# Tuning a minibinder against a Porphyromonas SprT-like protein

An arginine flanked by two phenylalanines marks the middle of the binding site on the target, an SprT-like domain-containing protein from Porphyromonas. It lies on a strand that pairs with the last strand of a 65-residue minibinder. All structures and changes in binding described here are predictions, not measurements.

Target sequence: MIITTDILAERFEEYNKLYFDDELPTPDFFLLKSYSKLGMFRFIEIPSRRKIKYVKILISCYYDWTEEQLRSVLVHEMIHYYVERNYFHNGQPQHGELFTNKMNELNEKYDLNITVVTDIDKFKVAKGSPILPRIAAFFTTLRY

Starting binder: QKLRIRQYPNKNDPKTALVRVIFDGRVRYYSKDLKTGELTEISDEPATEEDEDDNLILRMYTYYY

In silico complex, binder last:
């Protein structure tokens, strides 16, 4: 599957209803141009108001995703959204107890395969993705 | 009409920063690449009274997977 922002919005709406009681407000969606990152979750916090704003979810467009792979990555980002929306915990690890408790709940209840870390080698590179950044990323990661 | 610019840290990504620009009744947020100085727009909205508070503390978070 070659993702688009419309696909991300449709899958988010579906997973929000299925797994998050339809409680997550719709964020902004973007395509991430990256081989080294599968997804990204970004937000701005206003600590004095106990509020987050401008929530963004980005998923890499350099991979040809299966439905299960996309669900895993997108729900992973939605767990971050759930945690940050419901808990204001400065200095907490991004994959700390709050994240892992919610992840384990969803995996157990819905038989999902949400993970903290995944092997990027198991993903198929999308047809037409740029070759030069892929070569550069390969050489920079191998030597360091 | 006074241009106000403030930079805030990204709490978990030292390569980027949040830039807040208040000008002409609007508040704009950017992600700044600290190596190149390049700005990428996050938002552009009418400023509220809260946005006019120069003492407002903001934090950007970026989680990678």
């Amino acid at each position: 599957m070659i993702i688009t922002t419309d696909i991300l919005a449709e899958r988010f709406e579906e997973y929000n209803k299925l797994y998050f009681d339809d409680e997550l407000p719709t964020p902004d969606f973007f395509l991430l141009k990256s081989y080294s990152k599968l997804g990204m979750f970004r937000f701005i916090e206003i600590p004095s108001r106990r509020k987050i704003k401008y929530v963004k979810i980005l998923i890499s467009c350099y991979y040809d995703w299966t439905e299960e792979q996309l669900r895993s990555v997108l729900v992973h980002e939605m767990i971050h959204y759930y945690v940050e929306r419901n808990y204001f915990h400065n200095g907490q690890p991004q994959h700390g107890e709050l994240f892992t408790n919610k992840m384990n709940e969803l995996n157990e209840k819905y038989d999902l395969n949400i993970t903290v870390v995944t092997d990027i080698d198991k993903f198929k590179v999308a047809k037409g993705s740029p070759i030069l950044p892929r070569i550069a990323a390969f050489f920079t990661t191998l030597r360091y | 009409q006074k241009l106000r610019i403030r930079q805030y840290p990204n709490k978990n990504d030292p390569k980027t920063a949040l830039v807040r620009v208040i000008f002409d009744g609007r508040v704009r947020y950017y992600s700044k690449d600290l190596k190149t100085g390049e700005l990428t727009e996050i938002s552009d909205e009418p400023a509220t009274e809260e946005d006019e508070d120069d003492n407002l503390i903001l934090r950007m978070y970026t989680y990678y997977y």

Each candidate mutates the best design so far and is compared with it.

## Isoleucine 57 to glutamate, arginine 59 to leucine, tyrosine 64 to phenylalanine

This candidate comes out level with the start in the prediction and is not kept. Binder Leu59 retains backbone pairing with target Glu45 but loses arginine's salt bridge to it and contact with Pro47. Phe64 preserves the tyrosine's contacts, and loop residue 57 stays peripheral. A new salt bridge from binder Asp53 to target Arg49 may offset the loss.

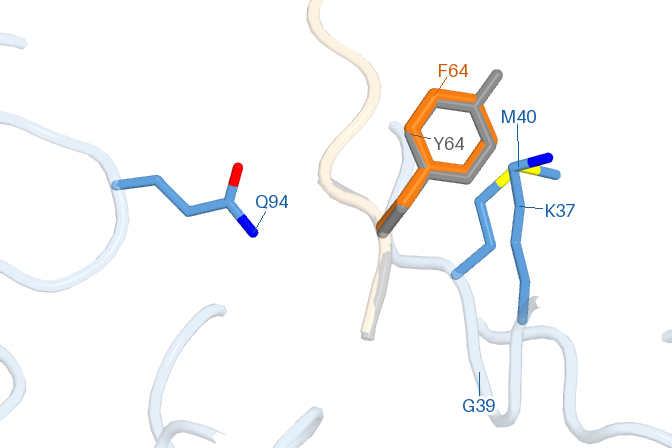
Tyrosine 64 to phenylalanine near target Lys37, Met40 and Gln94, with the old side chain gray, the new one orange and target residues blue. Only one of the repeated predictions is pictured each time, with dashes for its possible hydrogen bonds; a bond that most other predictions lack is treated as absent in the text.

## Leucine 18 to valine, tyrosine 61 to valine, tyrosine 65 to tryptophan

The combination is computed to be unfavorable, and its placement is uncertain. Originally, binder Leu18 touches target Ile44, Tyr61 lies against target Phe43 and Glu45, and Tyr65 nestles among target Val73, His76 and Val116 to Thr118. The valines may be too short or tryptophan too bulky, but their effects cannot be separated.

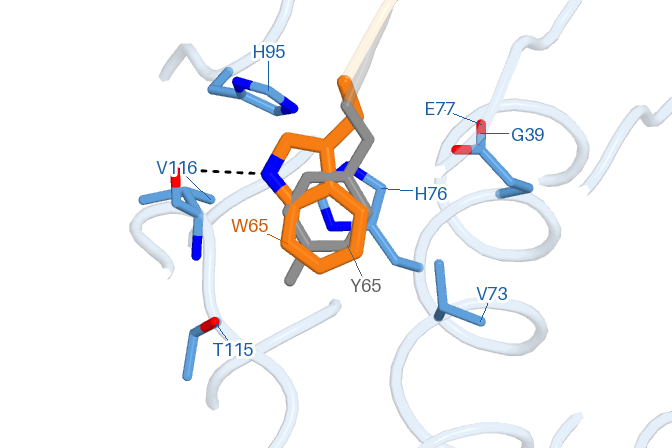
Tyrosine 65 to tryptophan among target Val73, His76, Thr115 and Val116.

## Leucine 58 to threonine, tyrosine 64 to lysine, tyrosine 65 to leucine

These mutations come out behind in the prediction, with no reliable complex. Threonine may cover target Ile44 and Ile46 less well than the loop's leucine, binder Lys64 could repel target Lys37, and Leu65 lacks tyrosine's ring and hydroxyl.

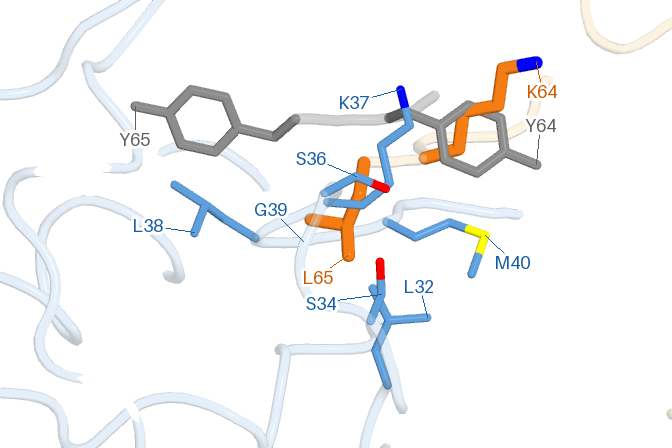
Tyrosine 65 to leucine and tyrosine 64 to lysine, overlaid on the earlier pose near target Lys37, Leu38 and Met40.

## Glutamate 45 to proline

Proline in the binder's fourth strand is computed to be unfavorable and leaves the binding mode unresolved. The glutamate rests against target Tyr54 and hydrogen-bonds to it. Proline probably forfeits that bond and may distort the strand.

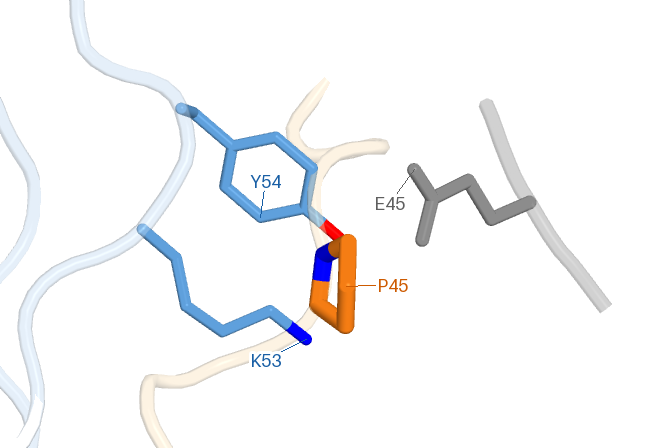
Glutamate 45 to proline, overlaid on the earlier pose beside target Lys53 and Tyr54.

## Glutamate 50 to valine, tyrosine 65 to phenylalanine

The pair falls behind in the prediction and cannot be placed with confidence. Valine cannot form the salt bridge from binder Glu50 to target Arg49, and phenylalanine lacks the hydroxyl that likely bonds to target Thr115. Either loss could be responsible.

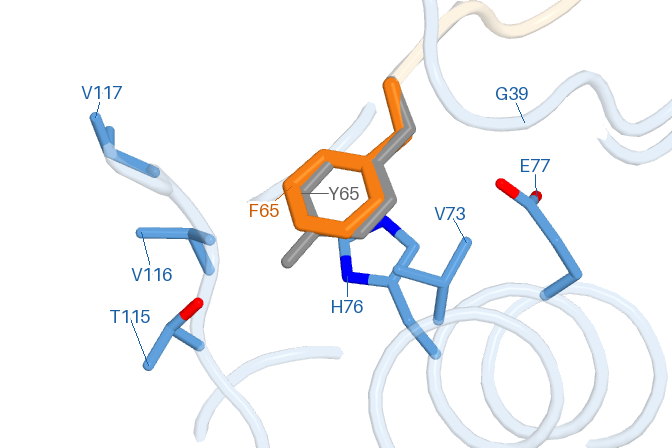
Tyrosine 65 to phenylalanine near target Val73, His76 and Thr115.

## Tyrosine 29 to phenylalanine

This third-strand mutation is computed to be neutral, so the starting design stands. Either ring contacts target Ile44 and Tyr54, suggesting that the hydroxyl is dispensable. Elsewhere, salt bridges form to target Arg49 and Lys53, while binder Glu45 loses its hydrogen bond to Tyr54.

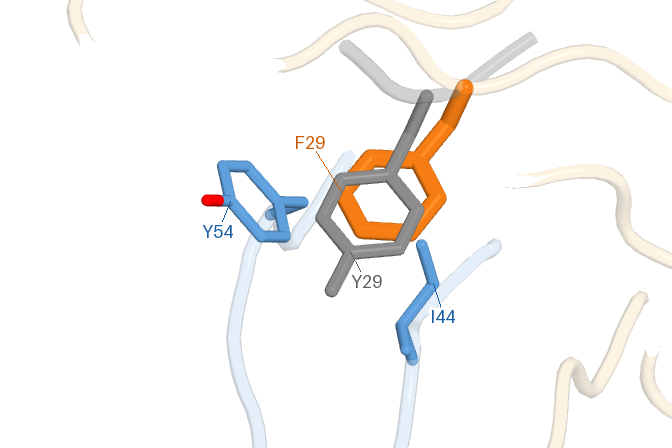
Tyrosine 29 to phenylalanine beside target Ile44 and Tyr54.

## Serine 43 to alanine, threonine 62 to aspartate

The candidate comes out ahead in the prediction, and both mutations are kept. On the pairing strand, binder Asp62 replaces threonine's hydrogen bond to the target's central Arg42 with a salt bridge and still touches Met40. Binder Ala43 meets target Tyr54 as serine does, while Tyr64 loses a backbone hydrogen bond to target Gln94. The charge pair is a plausible cause, though it is not tested alone.

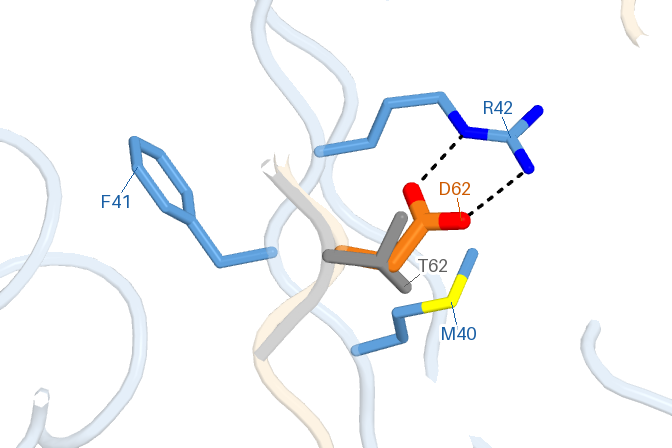
Threonine 62 to aspartate beside target Met40, Phe41 and Arg42.

## Arginine 20 to glutamine

Glutamine in the second strand is computed to be favorable and is carried forward. Neither residue makes lasting contact with the target, and target Ile46 merely trades binder Leu56 for Glu50. The contacts offer no clear explanation, although less positive charge may suit this basic site.

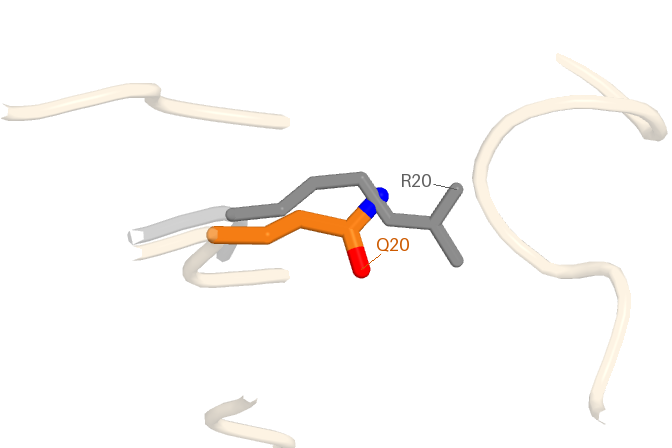
Arginine 20 to glutamine, with no target residue close enough to show.

## Alanine 43 to leucine

Leucine comes out far behind in the prediction. It still touches target Tyr54, but neighboring binder Ile42 loses its backbone hydrogen bond to target Lys56. Since serine and alanine both allow that bond, the extra bulk may displace the fourth strand.

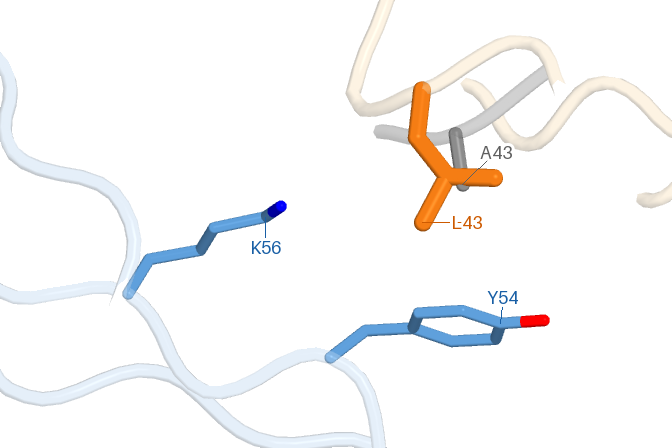
Alanine 43 to leucine near target Tyr54 and Lys56.

## Glutamate 50 to lysine

This charge reversal is computed to be strongly unfavorable, and no dependable pose emerges. In the best design so far, the loop glutamate forms salt bridges with target Arg49, Lys51 and Lys53. Lysine presumably turns that attraction into repulsion.

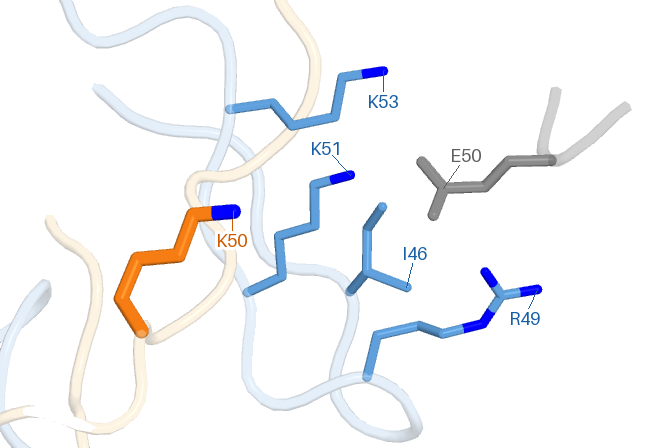
Glutamate 50 to lysine, overlaid on the earlier pose near target Ile46, Arg49, Lys51 and Lys53.

## Leucine 18 to phenylalanine

The prediction puts phenylalanine far behind, without a settled complex. Leucine reaches from the binder's second strand to target Ile44. Both side chains are hydrophobic, so the ring's size or shape is the likely problem.

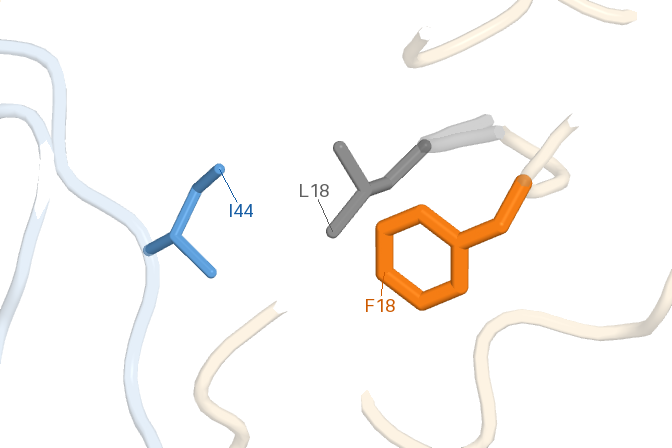
Leucine 18 to phenylalanine, overlaid on the earlier pose beside target Ile44.

## Tyrosine 65 to asparagine

Asparagine at the binder's end is computed to be highly unfavorable, and the pose becomes uncertain. A short polar side chain probably can neither fill the space by target Val73 and His76 nor reach Thr115 as tyrosine does.

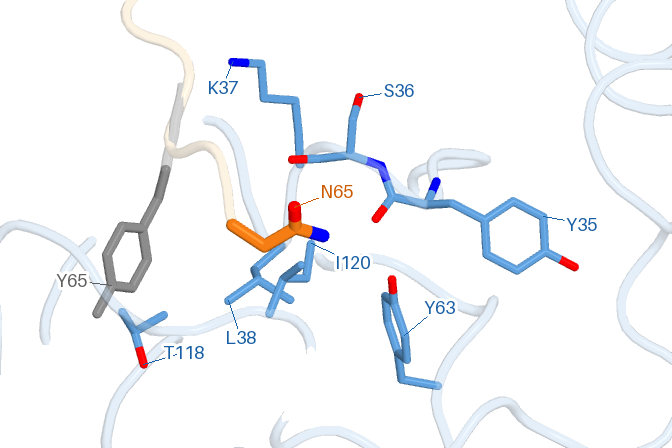
Tyrosine 65 to asparagine, overlaid on the earlier pose near target Lys37, Leu38 and Thr118.

## Tyrosine 64 to phenylalanine, tyrosine 65 to phenylalanine

Removing both hydroxyls leaves the candidate far behind in the prediction, with no trustworthy placement. Binder Phe64 keeps its contacts with target Lys37 and Met40 in an earlier, neutral candidate. Suspicion therefore falls on position 65 and its hydrogen bonds to target Thr115, though that mutation is not isolated.

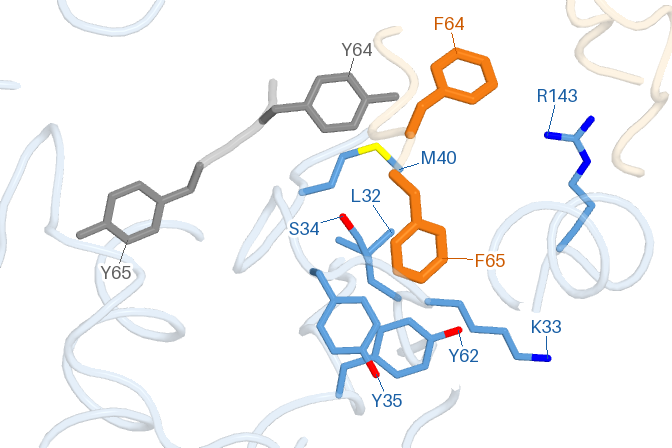
Tyrosines 64 and 65 to phenylalanine, overlaid on the earlier pose near target Leu32, Tyr35 and Met40.

## Arginine 59 to tyrosine, aspartate 62 to tyrosine

Together these are computed to be very unfavorable, and the interface is unresolved. The original pairing-strand residues form salt bridges with target Glu45 and Arg42, respectively. Uncharged tyrosines can replace neither and may also crowd the strand.

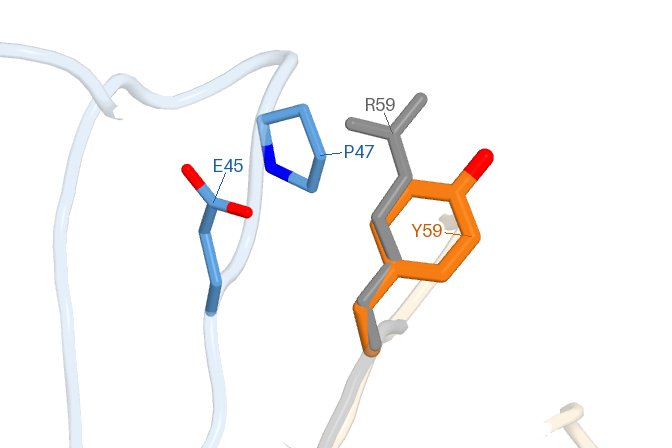
Arginine 59 to tyrosine beside target Glu45 and Pro47.

## Threonine 40 to tyrosine, isoleucine 57 to methionine

The prediction is essentially unchanged, and neither mutation is kept. Before and after, binder residue 40 has no stable target contact and residue 57 only grazes target Glu45 to Pro47. Elsewhere, a contact with target Ile44 is gained and a salt bridge to Lys53 is lost.

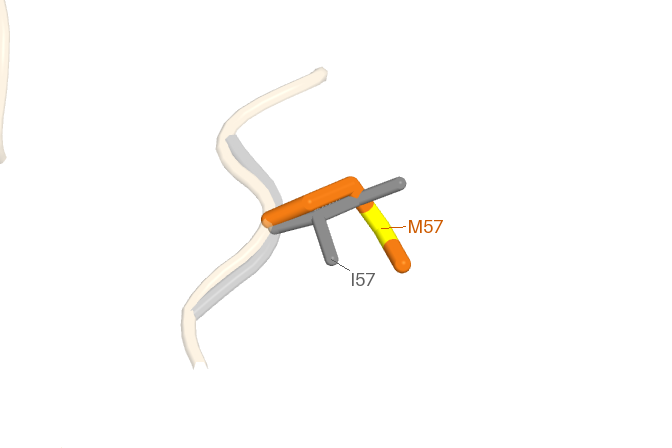
Isoleucine 57 to methionine, with no target residue near enough to draw.

## Alanine 43 to isoleucine, leucine 58 to tyrosine, tyrosine 63 to leucine

This candidate lands far behind in the prediction and lacks a credible pose. Binder Tyr63 lies among target Phe41, Phe43 and His80 and hydrogen-bonds to Glu84 and His89, bonds a leucine side chain cannot make. Added bulk at binder positions 43 and 58 may also contribute.

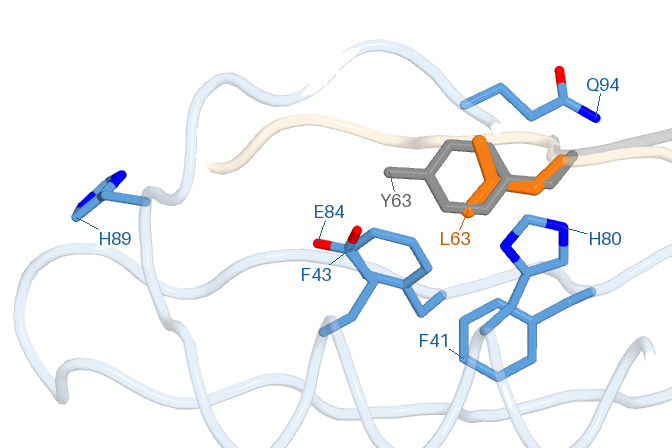
Tyrosine 63 to leucine among target Phe41, Phe43, His80, Glu84 and His89.

## Glutamate 45 to tyrosine, tyrosine 61 to phenylalanine

The computed effect is strongly unfavorable. Binder residue 45 leaves target Tyr54 for Asp28, and binder Ala43 also loses touch with Tyr54. Phe61 keeps its backbone pairing and packing but drops the hydrogen bond to target Glu45. Either disruption could matter.

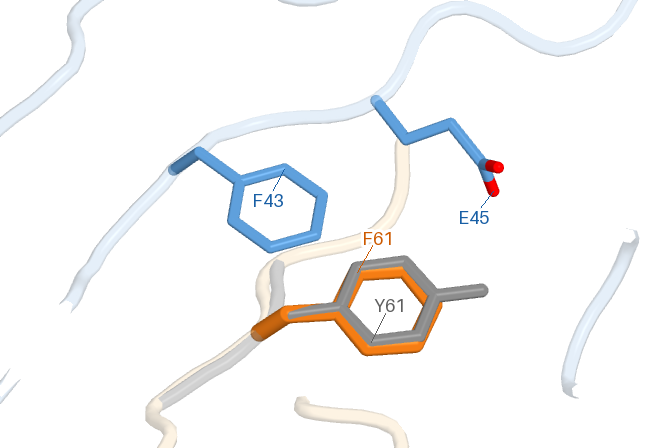
Tyrosine 61 to phenylalanine beside target Phe43 and Glu45.

## Serine 31 to histidine, glutamate 41 to leucine, tyrosine 64 to glutamate

The trio comes out ahead in the prediction and is retained. Binder His31, on the third strand, rests against target Arg42, which serine scarcely reaches. Glu64 adds a salt bridge to target Lys37 while giving up contact with Met40, and binder position 41 still has no steady partner. Both new contacts may help, in unknown shares.

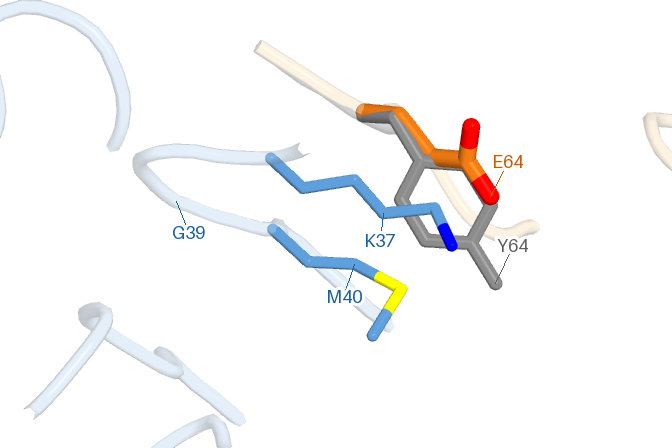
Tyrosine 64 to glutamate near target Lys37, Gly39 and Met40.

## Arginine 6 to lysine, threonine 40 to aspartate

These mutations, in the first and fourth strands, are computed to be favorable and are kept. Neither position consistently touches the target before or after, so direct contacts do not explain the gain. Elsewhere, binder Glu50 settles against target Lys51, and binder Leu56 against target Ile46 and Arg49.

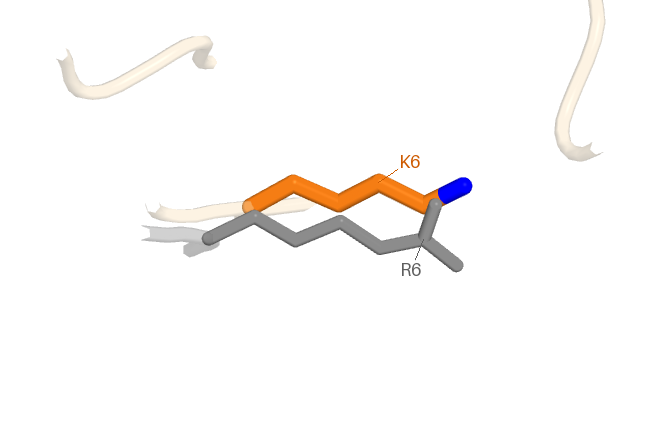
Arginine 6 to lysine, with no target residue within drawing range.

## The resulting design

The last candidate is the best overall and comes out far ahead of the start in the prediction. It carries Lys6, Gln20, His31, Asp40, Leu41, Ala43, Asp62 and Glu64, and its interface is modelled with confidence.

Final binder: QKLRIKQYPNKNDPKTALVQVIFDGRVRYYHKDLKTGELDLIADEPATEEDEDDNLILRMYDYEY

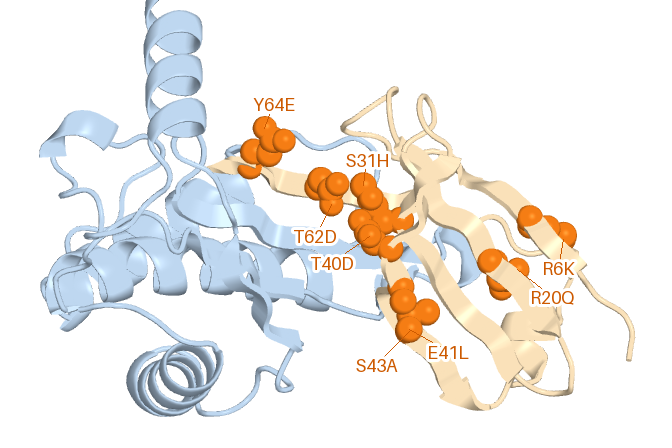
The final complex, with the target pale blue, the binder pale orange and mutated side chains as orange spheres.

## What this target wants from a binder

The predictions favor a binder strand, residues 59 to 65, whose backbone pairs with target Leu38 to Glu45. It should end in Tyr65, with the ring by target Val73 and His76 and hydrogen bonds to Thr115; every candidate replacing it falls behind. Binder Tyr61 and Tyr63 also combine packing with hydrogen bonding, though neither is mutated alone.

Acidic side chains are favored opposite the target's basic ones: binder Glu50 by Arg49, Lys51 and Lys53, Asp62 by Arg42, and Glu64 by Lys37. The last two, like binder His31 against Arg42, are supported only in combination with other mutations.

Around target Ile44, Ile46 and Tyr54, the favored designs keep leucines at binder positions 18 and 58, an aromatic ring at 29, a small residue at 43 and glutamate at 45. The predictions argue against extra bulk at 18 or 43, proline at 45 and positive charge at 50. Positions outside the interface also merit attention, as the computed gain from glutamine at 20 shows.